The target is the bacterial Stage V sporulation protein S.

Target sequence: MNVLKIASTSEASAAAGAVANTFREVGMAELQAIGPKAVNQAVKSIAIARGYLASSGVDLFFTPAFVDVELNEETRTGIRFTVRSRTPALVLRPRHKGGEPPPPRETHAAQAEEWKDI

Starting minibinder sequence: MEKEPEKEMLKILAEALADVAEDGEIDNPGYVSGLLEQLREIKEYFIETYGNEEEYVEVFDEAEKTLIERIEELEQ

Modelled complex:
Amino acid sequence: MNVLKIASTSEASAAAGAVANTFREVGMAELQAIGPKAVNQAVKSIAIARGYLASSGVDLFFTPAFVDVELNEETRTGIRFTVRSRTPALVLRPRHKGGEPPPPRETHAAQAEEWKDI
Amino acid sequence: MEKEPEKEMLKILAEALADVAEDGEIDNPGYVSGLLEQLREIKEYFIETYGNEEEYVEVFDEAEKTLIERIEELEQ
Repeated sequence: MNVLKIASTSEASAAAGAVANTFREVGMAELQAIGPKAVNQAVKSIAIARGYLASSGVDLFFTPAFVDVELNEETRTGIRFTVRSRTPALVLRPRHKGGEPPPPRETHAAQAEEWKDI
Repeated sequence: MEKEPEKEMLKILAEALADVAEDGEIDNPGYVSGLLEQLREIKEYFIETYGNEEEYVEVFDEAEKTLIERIEELEQ
């Protein structure tokens, strides 16, 4: 399962695109953030992604959980966001016929960025 | 030390929801409406699970007020 690691320096709109694309492909997404600034970016990304998908009838929400992450030989506590839709994604197909191809994946730091700002 | 880590996580999330709502990039009332729904669910879950603990409920209420005011600002 591919967890989107969100850093304080992550661009929220790019992360939101990744969330929306993952949701369209898999029916859910997971994000992970350590520290208050990264948590803010994760929440912002989910909010923007919800807006991207609203015209498709998708109503994203998240369920948070603590996770332990080792960073610089210390265990740090992070938050994992499990993002789902209140409405079944399989019932709410995109309005575009034949399915719109996903945007090209960018090899951007938003997903694989190390947590450097803590 | 016997405080549940979940209580602190929910408080951090409520504060993040309010902070994000005031961000200039969040300029669509639909985006903020989603944040408000999430906050209300957090508050409901908290009270149902842990009771009406004033320290936390005040944080949730302040966040809710911030979100509502932002929605009103964007819808004017």

All structures and outcomes described here were computed, so each verdict reflects a prediction and not a measured affinity.

## Variant 1: G34M

G34M, in the binder's second helix, was predicted to be neutral. Gly34 had only grazed target Arg50, whereas methionine lay against target Ile46, Ala47, Arg50, Leu60 and Phe61. There was evidently room for a long side chain, but filling it brought no advantage, and the starting design remained the parent.

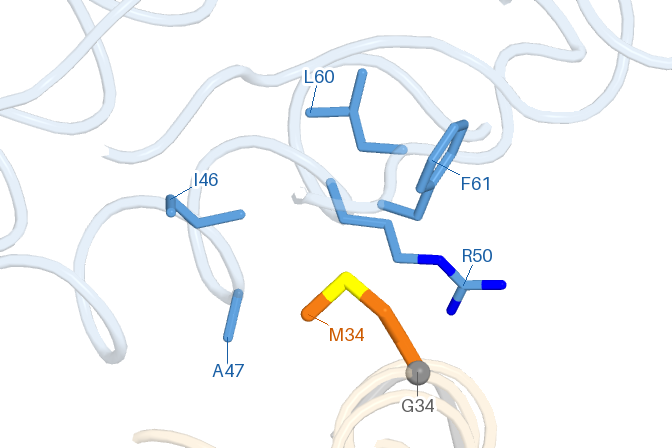
G34M beside target Ile46, Ala47, Arg50, Leu60 and Phe61, with the old binder overlaid on the new pose (old side chain gray, new orange, target residues blue). These views use one predicted model apiece and draw its polar contacts as dashes; only those that persist from model to model count as bonds in the text.

## Variant 2: P5K, Y45R, N52K

Together, P5K, Y45R and N52K gave a predicted gain. In the first helix, Lys5 kept proline's contact with target Phe66 and added a hydrogen bond to target Thr77. Binder Arg45 only brushed target Thr63, and loop residue 52 made no lasting contact before or after. The new hydrogen bond is a plausible cause, although P5K was not tested alone. All three substitutions were carried forward.

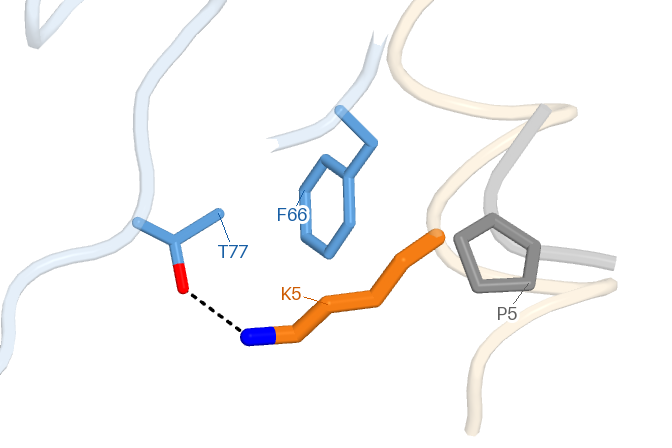
P5K with target Phe66 and Thr77.

## Variant 3: L13F, D23E, Q38Y

The combination of L13F, D23E and Q38Y was strongly disfavored by the calculation. In the parent, Leu13 sat against target Pro64, Ile79 and Phe81, Asp23 formed a salt bridge with target Lys44, and Gln38 hydrogen-bonded to the backbone of target Phe62. Each replacement was larger and may have fitted poorly, but the variant could not be placed reliably on the target, leaving the cause unresolved.

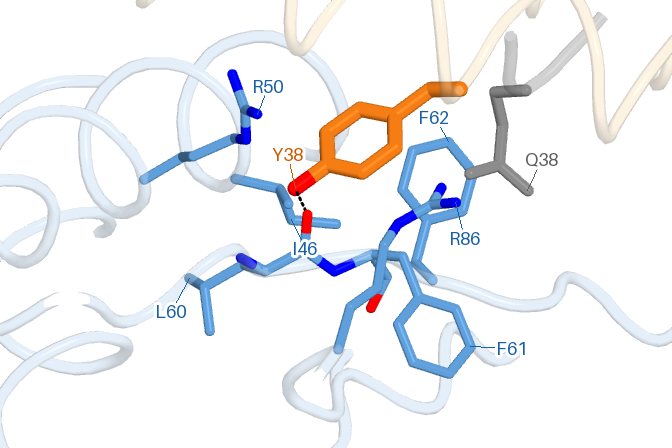
Q38Y with target Ile46, Arg50, Leu60, Phe61, Phe62 and Arg86.

## Variant 4: L10K, L17G

Predicted binding was much weaker with L10K and L17G, both in the first helix. Binder Leu17 had rested on target Val43 and Phe62, while Leu10 lay at the edge of target Pro64. No dependable pose emerged. Glycine removes a hydrophobic side chain and tends to destabilize helices, so it is a reasonable suspect, though the new charge at position 10 may also have mattered.

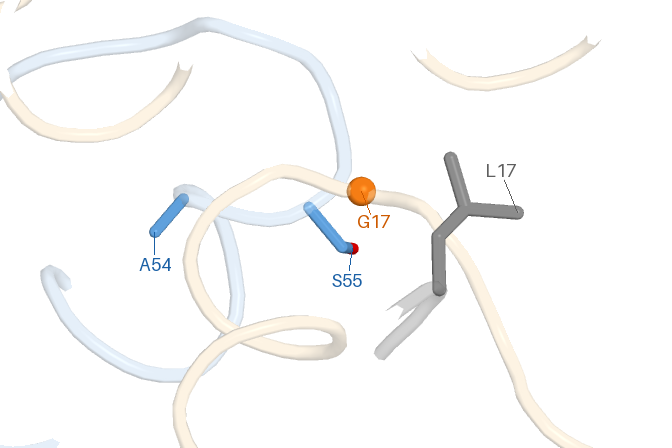
L17G with target Ala54 and Ser55, the old binder overlaid on the new pose.

## Variant 5: G30D, G34A, E37R

G30D, G34A and E37R, all in the second helix, left predicted binding about the same. Asp30 lacked the backbone hydrogen bond that glycine had made to target Arg50, while Ala34 made closer contact with that arginine. Arg37 replaced a salt bridge to target Arg86 with a like-charge contact. Elsewhere, binder Ile12 and Ile26 gained packing and Met9 lost some. These changes may have offset one another, and none of the substitutions was kept.

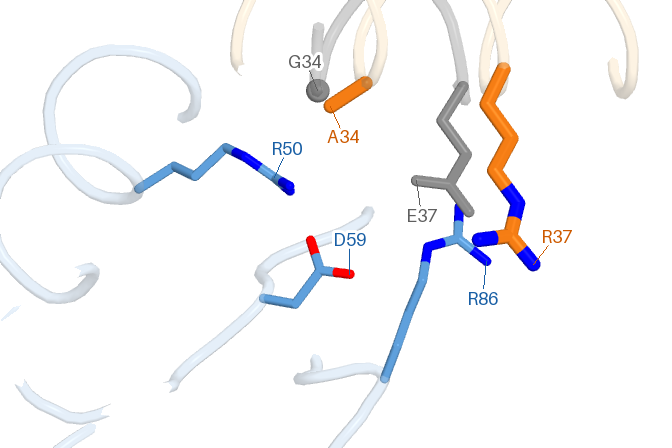
E37R and G34A with target Arg50, Asp59 and Arg86.

## Variant 6: K5I, L13V, G34D

K5I, L13V and G34D produced a large predicted loss. Ile5 gave up the contact with target Phe66 and the hydrogen bond to target Thr77. The shorter Val13 met target Val43 and Phe62 in place of Pro64 and Ile79. Asp34 formed a salt bridge with target Arg50 but also approached the like-charged target Asp59. The binder shifted, and its Val20 and Asp23 lost packing, so the new salt bridge came with disruption across the interface.

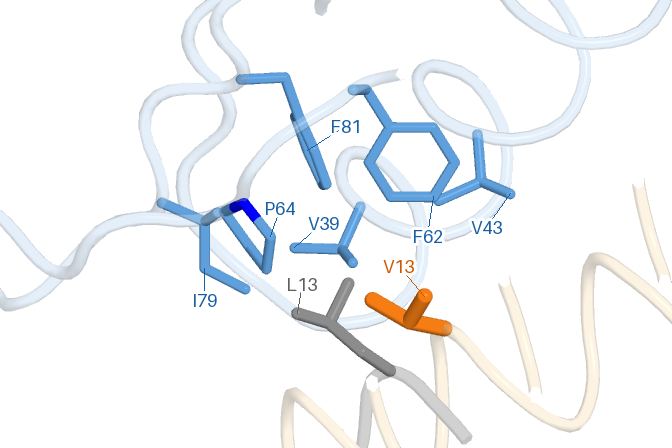
L13V with target Val39, Val43, Phe62, Pro64, Ile79 and Phe81.

## Variant 7: I26V, Q38M

The variant carrying I26V and Q38M was far inferior by the score, and its pose was uncertain. In the parent, loop residue Ile26 leaned on target Lys44 and Ile48, and Gln38 lay against target Phe61 and Phe62. Methionine cannot reproduce glutamine's hydrogen bond to the Phe62 backbone, which may explain the loss, although the shorter loop side chain could have contributed.

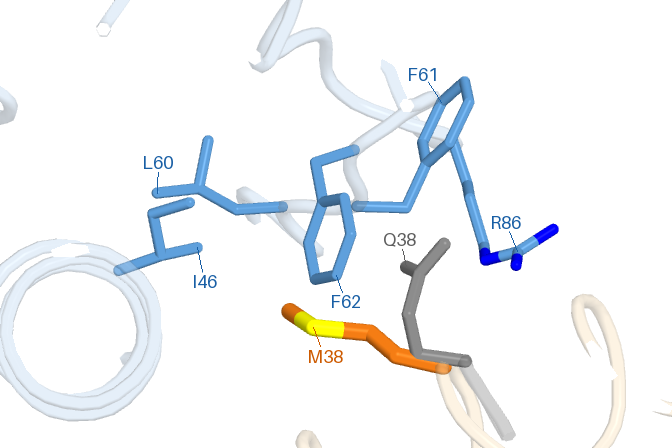
Q38M with target Ile46, Leu60, Phe61, Phe62 and Arg86.

## Variant 8: E37R

On its own, E37R was predicted to be neutral and was not adopted. Binder Glu37 had paired with target Arg86 while sitting near target Asp59. Arginine reversed the arrangement, pairing with Asp59 and lying against Arg86. With both charges present on the target, the substitution apparently traded one attraction and repulsion for another.

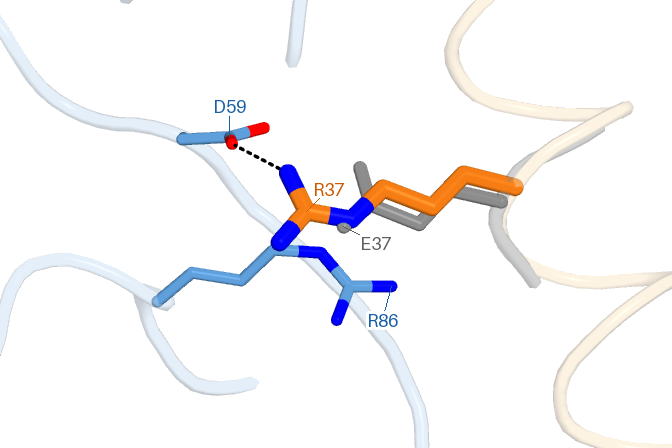
E37R with target Asp59 and Arg86.

## Variant 9: K5I, V20H, L35V

K5I, V20H and L35V were predicted to be strongly deleterious, with no trustworthy pose. Binder Val20 had nestled against target Asn40, Val43 and Lys44, a site that may not accept a larger, more polar histidine. The other substitutions removed the group that hydrogen-bonded to target Thr77 and shortened the side chain facing target Ala47, so the blame could not be assigned.

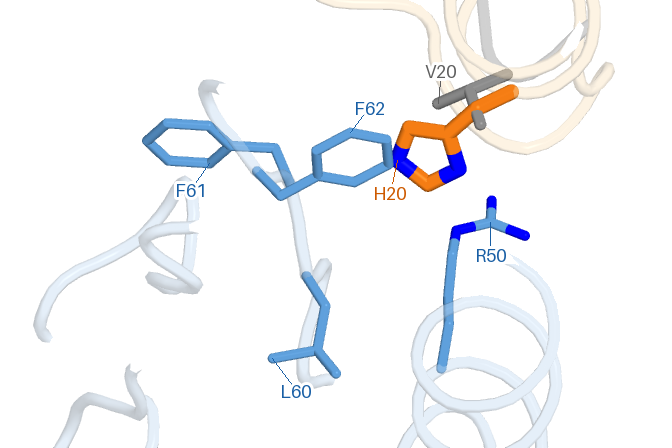
V20H with target Arg50, Leu60, Phe61 and Phe62, the old binder overlaid on the new pose.

## Variant 10: M9V, E25W, G34I

With M9V, E25W and G34I, predicted binding was far weaker. Binder Met9 had stretched across target Pro64, Ala65, Phe66 and Ile79, and Glu25 had formed a salt bridge with target Lys44. Valine lacks that reach, tryptophan lacks that charge, and isoleucine adds branched bulk near target Arg50. Any of these could have hurt, but the modelled complex was too uncertain to show how.

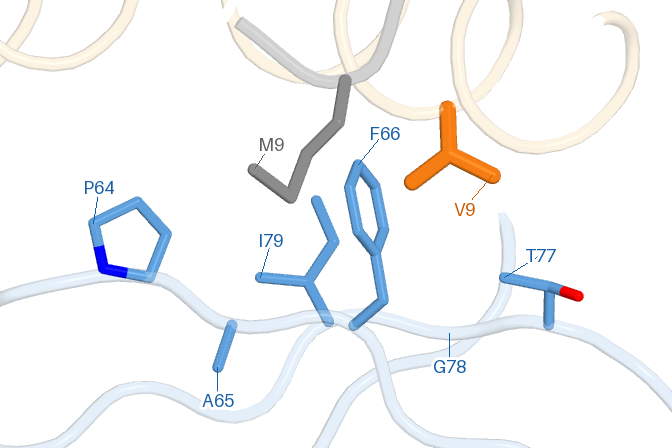
M9V with target Pro64, Ala65, Phe66, Thr77, Gly78 and Ile79.

## Variant 11: I12L, D19N, N28E

I12L, D19N and N28E were favored by the calculation, and this variant became the parent. Ile12, in the first helix, had scarcely reached target Val39, whereas leucine settled against both Pro36 and Val39 of the target. Binder residue 19 stayed on the fringe of target Asn40, and loop residue 28 still had no stable partner. Better hydrophobic fit from leucine's different branching is the most visible explanation, though the gain belongs to the set.

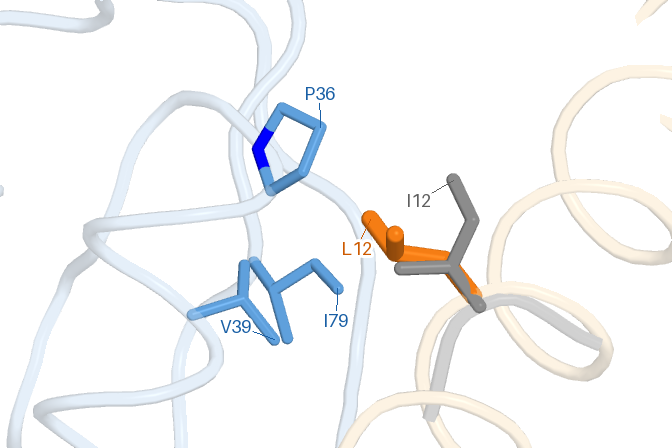
I12L with target Pro36, Val39 and Ile79.

## Variant 12: E2W, I26M

E2W with I26M gave neither a predicted gain nor a loss, and the parent was retained. Met26 made fuller contact with target Lys44 and Ile48 than isoleucine had. However, Trp2 lost glutamate's contact with target Phe66, and binder Leu12 came away from target Val39, possibly cancelling any benefit in the loop.

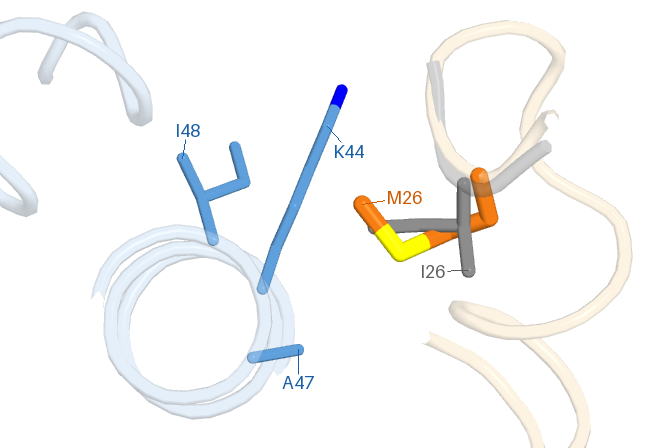
I26M with target Lys44, Ala47 and Ile48.

## Variant 13: Y31T

The single substitution Y31T was predicted to be beneficial and was carried forward. Near the start of the second helix, tyrosine had lain on target Gly51, while threonine contacted target Ala47, one helical turn away. Here the credit is unambiguous. The reason may be that a compact side chain fits better than a large ring against this face of the target helix.

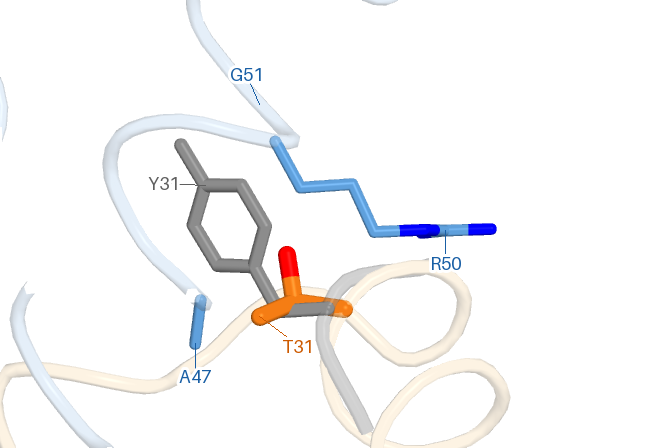
Y31T with target Ala47, Arg50 and Gly51.

## Variant 14: K5L, L13R, N19D

K5L, L13R and N19D brought a large predicted loss, and the binder found no convincing position. Its Leu13 had occupied the hydrophobic patch formed by target Phe62, Pro64, Ile79 and Phe81, where burying arginine would probably be costly. K5L also removed a salt bridge that this parent made with target Asp68, while N19D restored the original residue near target Asn40.

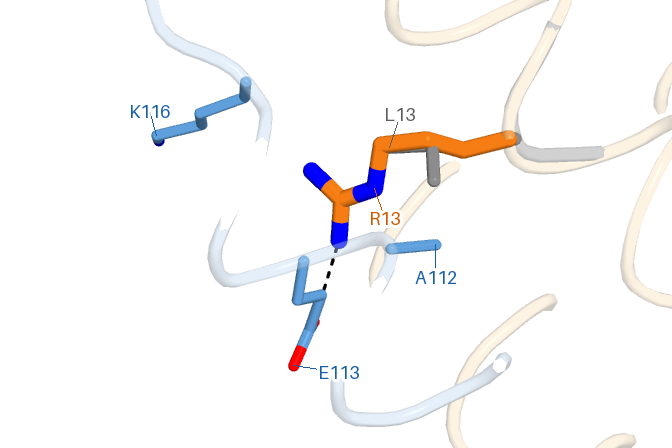
L13R with target Ala112, Glu113 and Lys116, the old binder overlaid on the new pose.

## Variant 15: A16Q, L35W, E37Y

A16Q, L35W and E37Y were heavily disfavored by the calculation. Two marginal contacts grew: Gln16 met target Val39 and hydrogen-bonded to target Asn40, and Trp35 pressed on target Val43 and Ala47. But Tyr37 forfeited the salt bridge to target Arg86, binder Asp23 lost its packing against target Lys44, and binder Gly30 lost its backbone hydrogen bond to target Arg50. The added bulk may have made local contacts at the expense of the overall fit.

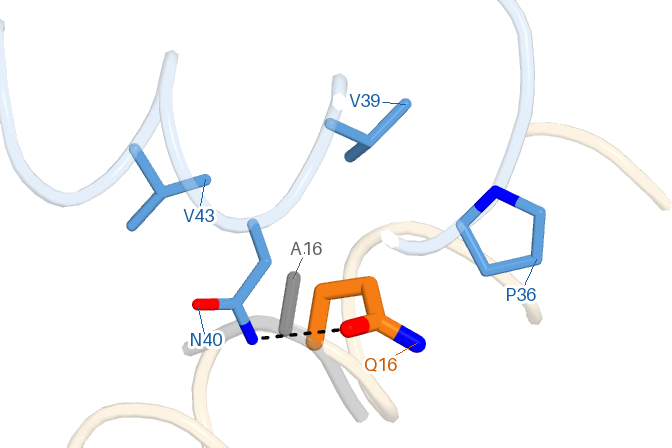
A16Q with target Pro36, Val39, Asn40 and Val43.

## Variant 16: E2W, L12M, L13F

Combining E2W, L12M and L13F made the design far inferior by the score. Trp2 only skimmed target Phe66, and Met12 kept leucine's partners while adding target Ile79. Phe13 stayed on the hydrophobic patch but exchanged target Ile79 for Val43. These modest changes do not explain so large a loss, although L13F had also appeared in the strongly disfavored variant 3.

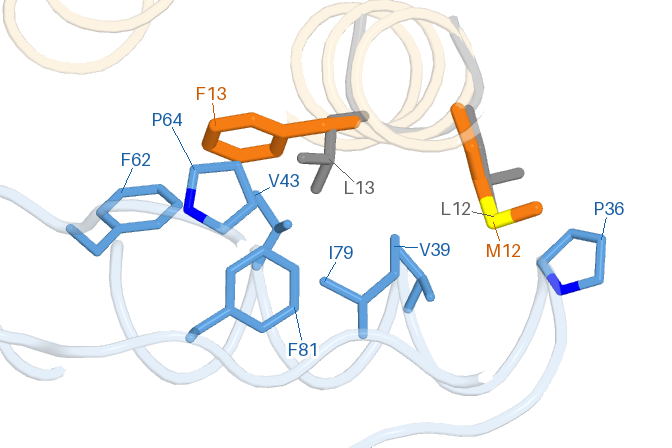
L13F and L12M with target Pro36, Val39, Val43, Phe62, Pro64, Ile79 and Phe81.

## Variant 17: N19H, I26V, G34A

Predicted binding was essentially unchanged by N19H, I26V and G34A, so the parent stood. His19 and Val26 remained in glancing contact with target Asn40 and Lys44, respectively, and Ala34 again rested on target Arg50. The tolerance of I26V here suggests that Q38M was the main problem in variant 7.

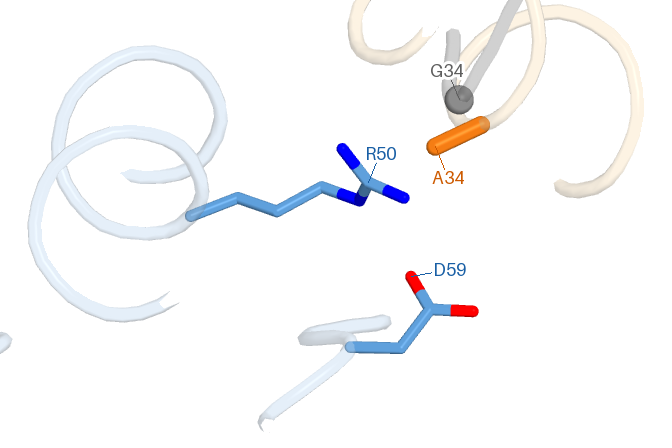
G34A with target Arg50 and Asp59.

## Variant 18: M1S, G30D

M1S and G30D yielded a predicted gain, and both entered the parent. Binder residue 1 had no persistent target contact in either form, and Asp30 kept glycine's backbone hydrogen bond to target Arg50, so the contacts offer no explanation. Aspartate can stabilize the start of a helix, but G30D was also part of the neutral variant 5, and any benefit may depend on context.

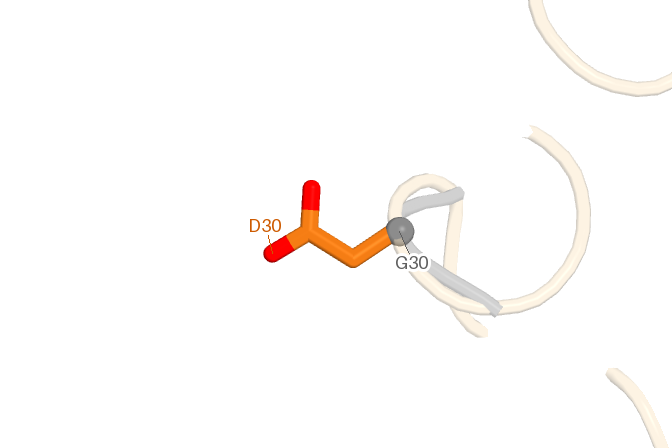
G30D, with no target residue near enough to be drawn.

## Variant 19: A16H, E25Y

A16H and E25Y were predicted to be deleterious and were not kept. His16 spread over target Pro36, Val39 and Asn40, hydrogen-bonding to the last. Meanwhile, binder Leu12 lost its hold on that same proline and valine, and binder Leu13 lost target Phe62. Tyr25 touched target Ala12, Lys44 and Ile48 but gave up the salt bridge to Lys44. Crowding along the first helix and the missing charge are both plausible causes.

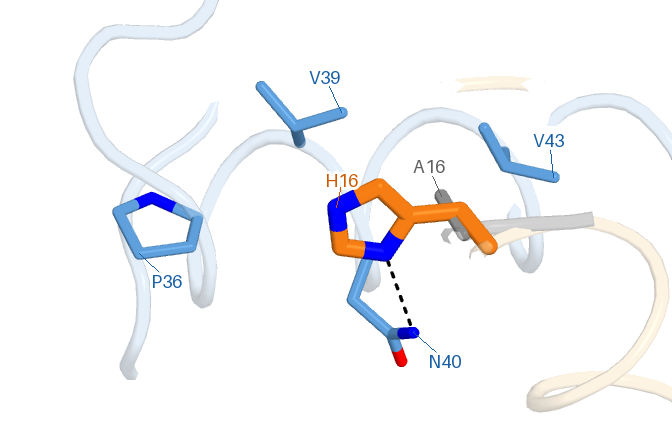
A16H with target Pro36, Val39, Asn40 and Val43.

## The resulting design

Variant 18 was the best design overall. It carried M1S, P5K, I12L, D19N, N28E, G30D, Y31T, Y45R and N52K, was far superior to the start by the score, and had a confidently predicted interface.

Final sequence: SEKEKEKEMLKLLAEALANVAEDGEIDEPDTVSGLLEQLREIKERFIETYGKEEEYVEVFDEAEKTLIERIEELEQ

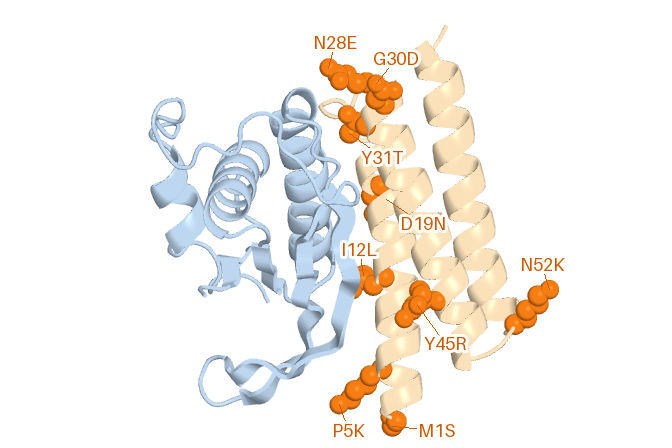
The final complex, with the target pale blue, the binder pale orange and the side chains that differ from the start as orange spheres.

## What the predictions favor

On the binder's first helix, the predictions favor a stripe of medium-sized hydrophobic side chains. Met9 and Leu13 cover the target's strands around Phe62, Pro64, Phe66, Ile79 and Phe81, while Leu12, Leu17 and Val20 meet its helical surface at Pro36, Val39, Val43 and Lys44. Binder Lys5 borders the stripe at target Phe66, and a small Ala16 appears to leave its neighbors room.

Beyond that helix, they favor acidic binder residues at 23 and 25 for target Lys44 and at 41 for target Arg86, a compact Thr31 against target Ala47, and Gln38 and Ile42 at target Phe62, with the glutamine bonding to its backbone. Binder residue 30 adds a backbone hydrogen bond to target Arg50. There is some latitude at binder positions 26 (valine or methionine), 34 (alanine or methionine) and 37 (either charge).

The predictions argue against replacing binder Leu13 or Gln38, shortening Met9 or Leu17, enlarging Ala16 or Val20, and exchanging Lys5 or Glu25 for hydrophobic or aromatic residues. These warnings are inferences, since each comes from combined substitutions. Extra contacts were a poor guide on their own, especially when they displaced existing packing, hydrogen bonds or salt bridges.